# Changing an antibody against a Pseudomonas carrier domain

The target is a carrier domain-containing protein from Pseudomonas, possibly just one domain of it. Its site is a mostly acidic surface of helices and loops.

Target sequence: MEDKVLRLIEEAMEADEGSLSRGQNLDWDSIAVLTFMSLADEHLGKTLAANRLNGCKTVDDVITLVTEQ

Starting antibody Fv: VH: QVQLQQPGSELVRPGASVKLSCKASGYTFTGYFMHWVKQRPGQGLEWIGNIFPGDGDTNYNEKFKRKATLTVDTSSNTAYMELSSLTSEDSAVYFCTVGRHKYWGQGTSVTVSS VL: DVVMTQTPLSLPVSLGDQASISCRSSQSLLGRAGGNYLHWYLQKPGQSPKLLIYKASNLASGVPDRFSGSGSGTDFTLKISRVEAEDLGVYFCSQAYLGSSTFGGGTKLEIK

Numbering runs sequentially along each chain. Antibody residues are marked heavy or light, and all others are the target's. The site's helices carry basic Lys4 and Arg7 alongside Asp3, Glu11 and His43, while its loops supply Glu14, Asp16, Glu17 and Asp29.

None of these antibodies was made or assayed, so all structures and outcomes are computed. Each design is compared with the parent sequence, the best one so far.

## Heavy F52V and light G99D

What follows from shrinking a CDR-H2 aromatic and adding an acid to CDR-L3?

Predicted binding is greatly reduced. In the parent sequence, heavy Phe52 rests against Asp3 and Lys4, and the light Gly99 backbone hydrogen-bonds to Glu11. The design has no reliable pose, so lost packing and repulsion from Glu11 are only possible explanations.

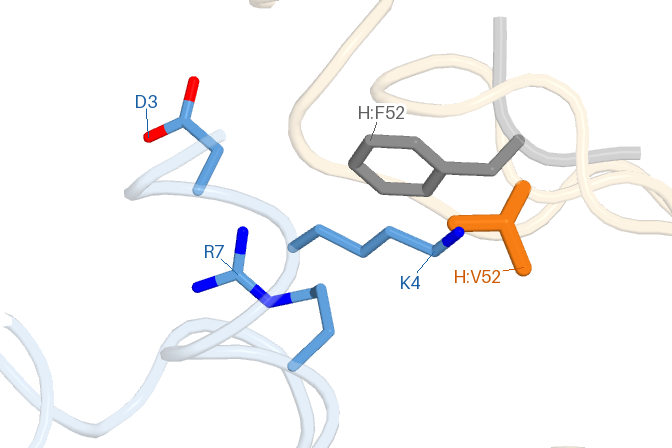
Heavy F52V overlaid on the parent pose near Asp3, Lys4 and Arg7, with the old side chain gray, the new orange and target residues blue. Here and below, any dashes link polar atoms that lie close in one sampled model; some don't hold up in repeat predictions, and the text doesn't count them.

## Heavy F33W and light Y37F

How does a larger CDR-H1 ring fare when CDR-L1 loses a hydroxyl?

The pair is predicted to strengthen binding and is carried forward. Heavy Trp33 lies against Arg7 as phenylalanine did. Light Phe37 still touches Glu14 but cannot hydrogen-bond to its backbone. Bonds from heavy Arg100 to the Ala15 backbone and from the light Leu98 backbone to Glu11 also disappear, so the contacts do not explain the gain.

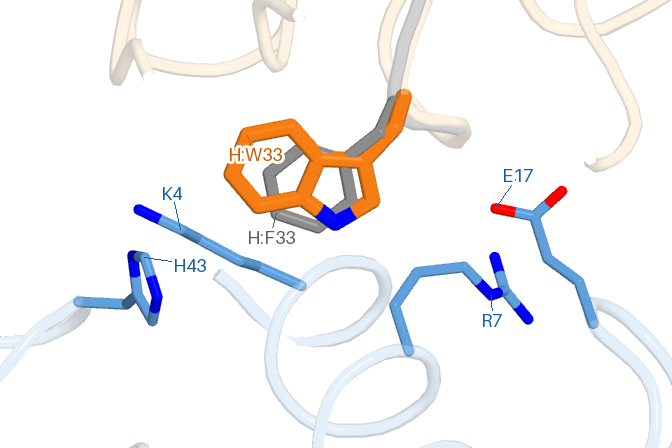
Heavy F33W beside Lys4, Arg7, Glu17 and His43.

## Heavy D55A and heavy G99S

What if CDR-H2 loses an acid and a CDR-H3 glycine becomes serine?

Computed binding goes down sharply. Heavy Asp55 forms a salt bridge with Lys4, which alanine merely grazes, and heavy Asp57 loses its hydrogen bond to His43. Heavy position 99 hardly meets Glu17 before or after, making the lost charge pair the likelier cause.

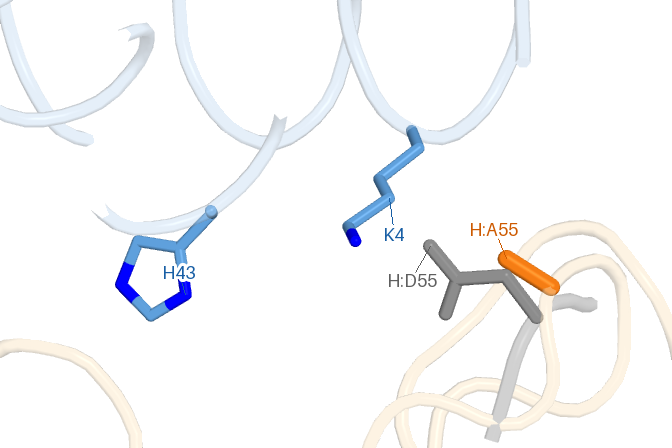
Heavy D55A with Lys4 and His43.

## Heavy Y32L and light Y54F

What comes of replacing tyrosines in CDR-H1 and the light framework?

The changes are predicted to be harmful. Heavy Leu32 retains contact with Arg7 and Glu17, and the heavy Trp33 backbone gains a bond to Glu17, while light position 54 loses a faint contact with Asp16. A flat ring may suit arginine better than leucine does, but the contacts give no clear cause.

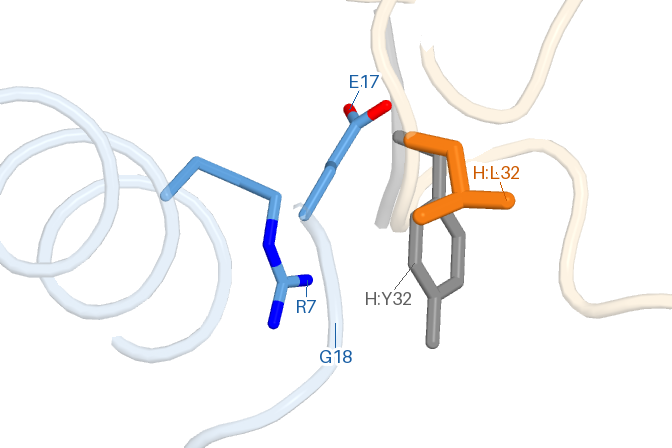
Heavy Y32L near Arg7, Glu17 and Gly18.

## Heavy G31W and light R32W

What does tryptophan do in both CDR-H1 and CDR-L1?

It is predicted to destabilize the complex severely. In the parent sequence, the heavy Gly31 backbone bonds to Arg7, while light Arg32 forms a salt bridge with Glu14, bonds to the Ala12 backbone and touches Ile31. The bulky rings may not fit, though no dependable pose is available to show this.

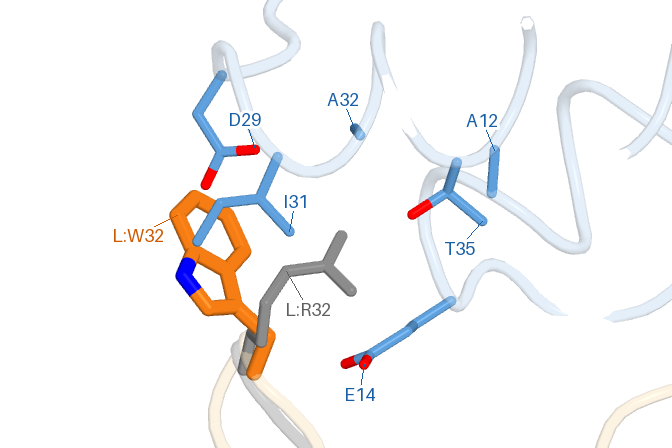
Light R32W overlaid on the parent pose near Ala12, Glu14, Asp29 and Ile31.

## Light R32H and light A33T

How do histidine and threonine fare as neighbors in CDR-L1?

Predicted binding is improved, and both join the parent sequence. Light His32 gives up the salt bridge but keeps arginine's other contacts, adding hydrogen bonds to Glu14 and Asp29 and packing against target Ala32. Light Thr33 keeps its backbone bond to Glu14 and adds a side-chain bond and packing there. Heavy Trp33 also reaches Lys4. Compact hydrogen-bond donors seem to suit these carboxylates, although neither change can be credited alone.

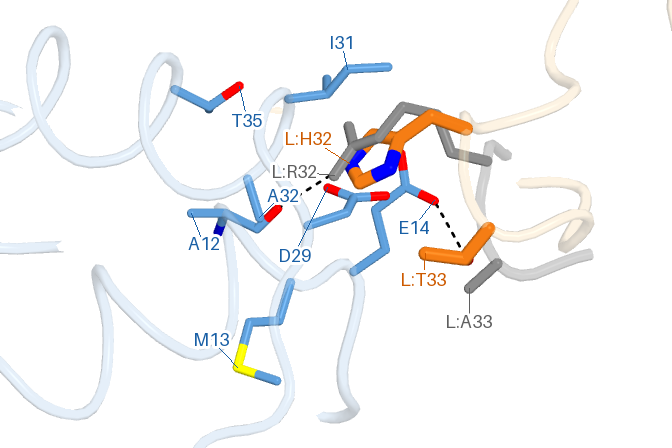
Light R32H and A33T among target Ala12, Glu14, Asp29, Ile31 and Ala32.

## Heavy G31T and heavy Y32S

What happens with two small hydroxyl-bearing residues in CDR-H1?

They are predicted to weaken binding. Heavy Thr31 keeps the backbone bond to Arg7 and adds contact with Asp3. Heavy Ser32 hydrogen-bonds to Glu17 but lacks tyrosine's packing against Arg7 and Glu17, and heavy Trp33 also leaves Arg7. Uncovering that arginine may outweigh the gains, which include a salt bridge from heavy Arg100 to Glu11.

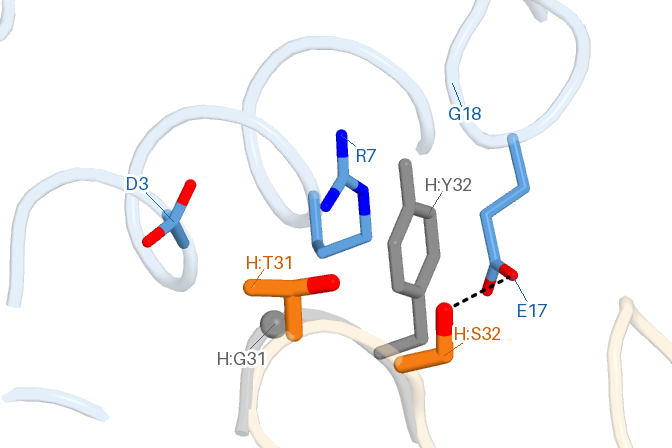
Heavy G31T and Y32S with Asp3, Arg7 and Glu17.

## Heavy Y32W and heavy D57K

What if a CDR-H1 ring grows while a CDR-H2 charge reverses?

Computed binding falls steeply, and the model cannot place the antibody reliably. In the parent sequence, heavy Tyr32 lies against Arg7 and Glu17, and heavy Asp57 pairs with Lys4 and bonds to His43. Lysine would plausibly repel Lys4, though tryptophan may contribute too.

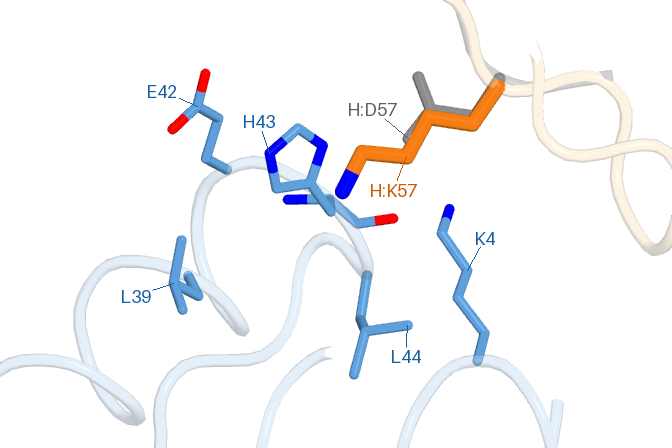
Heavy D57K overlaid on the parent pose near Lys4, Glu42 and His43.

## Heavy F52Y and light G31L

What is the effect of an extra hydroxyl in CDR-H2 and a leucine in CDR-L1?

The pair is predicted to be very harmful. Heavy Phe52 originally sits against Asp3 and Lys4, and light Gly31 only brushes Glu14. Losing glycine might distort its loop, or the hydroxyl might crowd the helix, but the design's pose is too uncertain to tell.

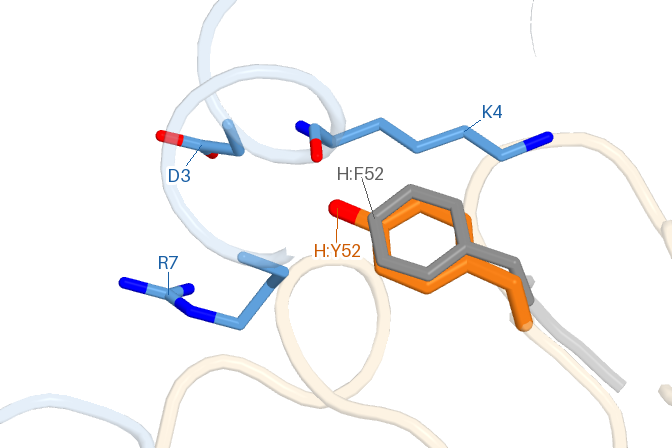
Heavy F52Y beside Asp3, Lys4 and Arg7.

## Heavy G31E and light H32Y

How does the complex respond to glutamate in CDR-H1 and tyrosine in CDR-L1?

Predicted binding is much reduced. Heavy Glu31 keeps the backbone bond to Arg7 but brings negative charge close to Asp3. Light Tyr32 preserves histidine's packing and backbone-mediated bonds, yet loses the side-chain bonds to Glu14 and Asp29. Heavy Trp33 also leaves Lys4. Both repulsion and missing bonds probably matter.

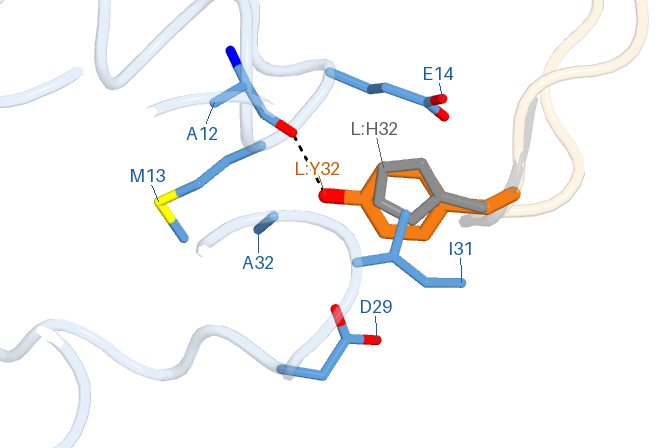
Light H32Y near Ala12, Glu14, Asp29 and Ile31.

## Heavy Y32H and heavy F52I

What results from smaller side chains at two aromatic positions in CDR-H1 and CDR-H2?

They are predicted to weaken binding greatly. Heavy His32 touches Glu17 but no longer Arg7, while heavy Ile52 keeps Lys4 and trades Asp3 for Arg7. Light Lys55 loses a bond to the Glu14 backbone. Isoleucine may be a poor substitute for aromatic cover over Arg7.

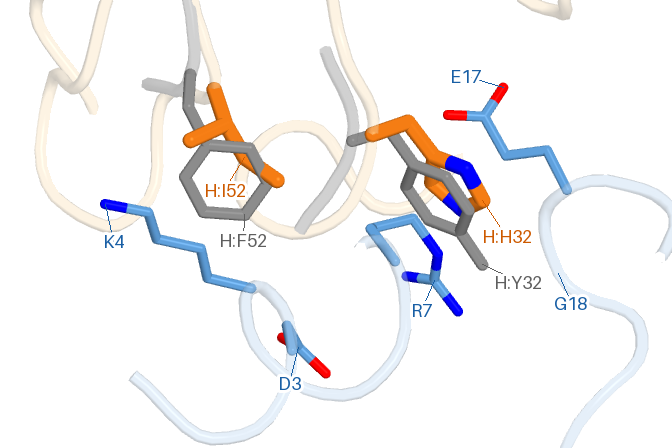
Heavy F52I and Y32H with Asp3, Lys4, Arg7 and Glu17.

## Heavy Y32K and light H32K

How do lysines in CDR-H1 and CDR-L1 fare against this acidic target?

Computed binding drops a long way, leaving no trustworthy pose. Heavy Tyr32 normally touches Arg7 as well as Glu17, so lysine could meet repulsion there. A flexible lysine may also fail to reproduce the bonds from light His32 to Glu14 and Asp29.

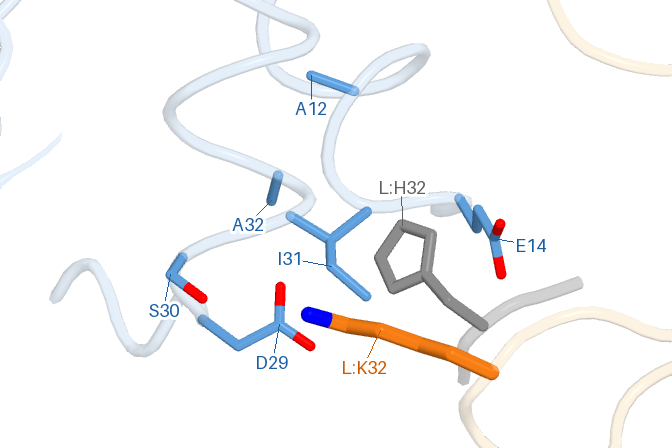
Light H32K overlaid on the parent pose near Ala12, Glu14 and Asp29.

## Heavy D57K and light L98Y

What does the CDR-H2 charge reversal do alongside a CDR-L3 tyrosine?

This pairing is predicted to destabilize the complex greatly, and its pose is unresolved. Light Leu98 ordinarily meets Glu11 through packing and a backbone bond. A second large loss with heavy D57K suggests that aspartate's links to Lys4 and His43 matter, although the change is never tested alone.

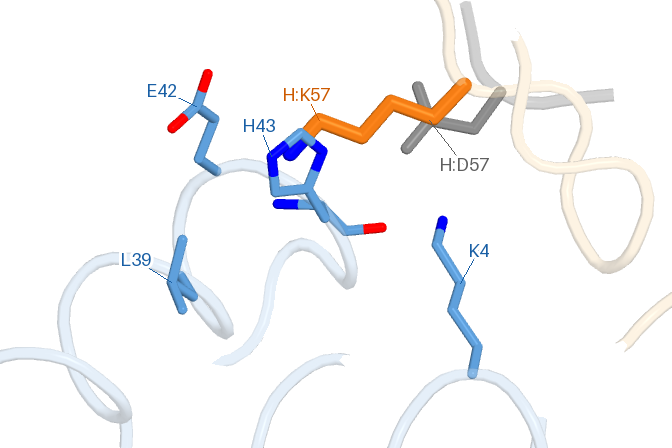
Heavy D57K overlaid on the parent pose beside Lys4, Leu39, Glu42 and His43.

## Heavy D55W and light T33R

What follows from larger side chains in CDR-H2 and CDR-L1?

They are predicted to be strongly harmful. Heavy Trp55 touches Met1 and Lys4 but forfeits the salt bridge. Light Arg33 reaches the Met13 and Asp27 backbones, keeping only its backbone bond to Glu14. Heavy Trp33 loses its packing against Lys4 and Arg7. The new contacts apparently cannot repay these losses.

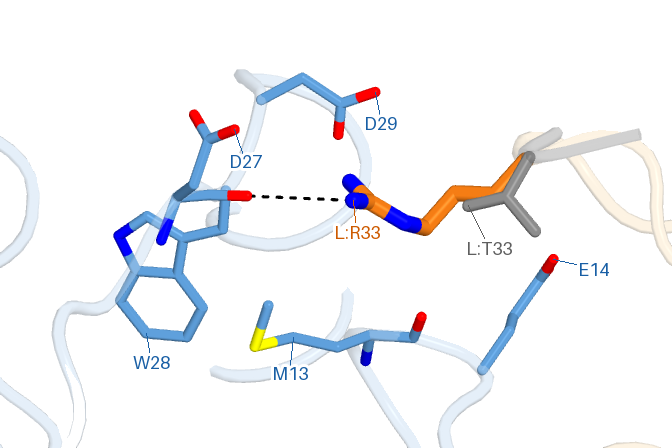
Light T33R near Met13, Glu14 and Asp27.

## Light F37L and light Y97T

What happens when CDR-L1 and CDR-L3 each lose a ring?

Computed binding goes up, and both changes are kept. Light Leu37 maintains the packing against Glu14. Light Thr97 gives up tyrosine's bond and packing there and only grazes Glu11. Heavy Arg100 gains a salt bridge to Glu11 as light Gly99 loses its backbone bond to that residue. The bridge may help, but the contacts do not fully explain the gain.

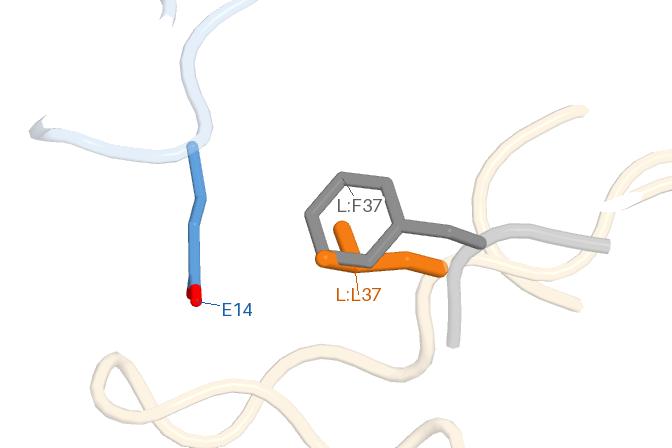
Light F37L beside Glu14.

## What this target wants from a binder

The best design combines heavy F33W with light R32H, A33T, Y37L and Y97T, and its predicted binding is greatly improved over the start, with a confidently modelled interface.

Final sequence: VH: QVQLQQPGSELVRPGASVKLSCKASGYTFTGYWMHWVKQRPGQGLEWIGNIFPGDGDTNYNEKFKRKATLTVDTSSNTAYMELSSLTSEDSAVYFCTVGRHKYWGQGTSVTVSS VL: DVVMTQTPLSLPVSLGDQASISCRSSQSLLGHTGGNLLHWYLQKPGQSPKLLIYKASNLASGVPDRFSGSGSGTDFTLKISRVEAEDLGVYFCSQATLGSSTFGGGTKLEIK

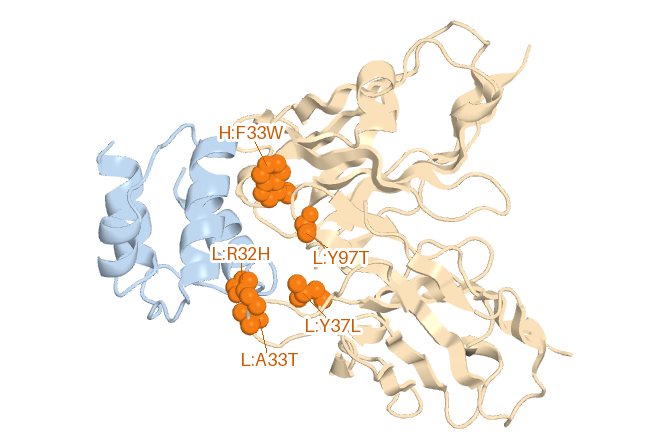
The final complex, with the target pale blue, the antibody pale orange and changed side chains as orange spheres.

Because the changes come in pairs, preferences at single positions are inferences. On the heavy chain, the predictions favor Asp55 and Asp57 around target Lys4, and aromatic Tyr32, Trp33 and Phe52 over target Asp3, Lys4, Arg7 and Glu17. The favored design also retains a small heavy Gly31, and heavy Arg100 facing Glu11.

On the light chain, they favor the compact donors His32 and Thr33 around target Glu14, with histidine also reaching Asp29. Light Leu37 and Leu98 supply packing, light Lys55 pairs with Asp16, and light positions 37 and 97 need no ring.

The predictions argue against positive charge beside Lys4 or Arg7, negative charge beside Asp3 or Glu11, stripping aromatic cover from Arg7, and bulky replacements at light positions 31 to 33.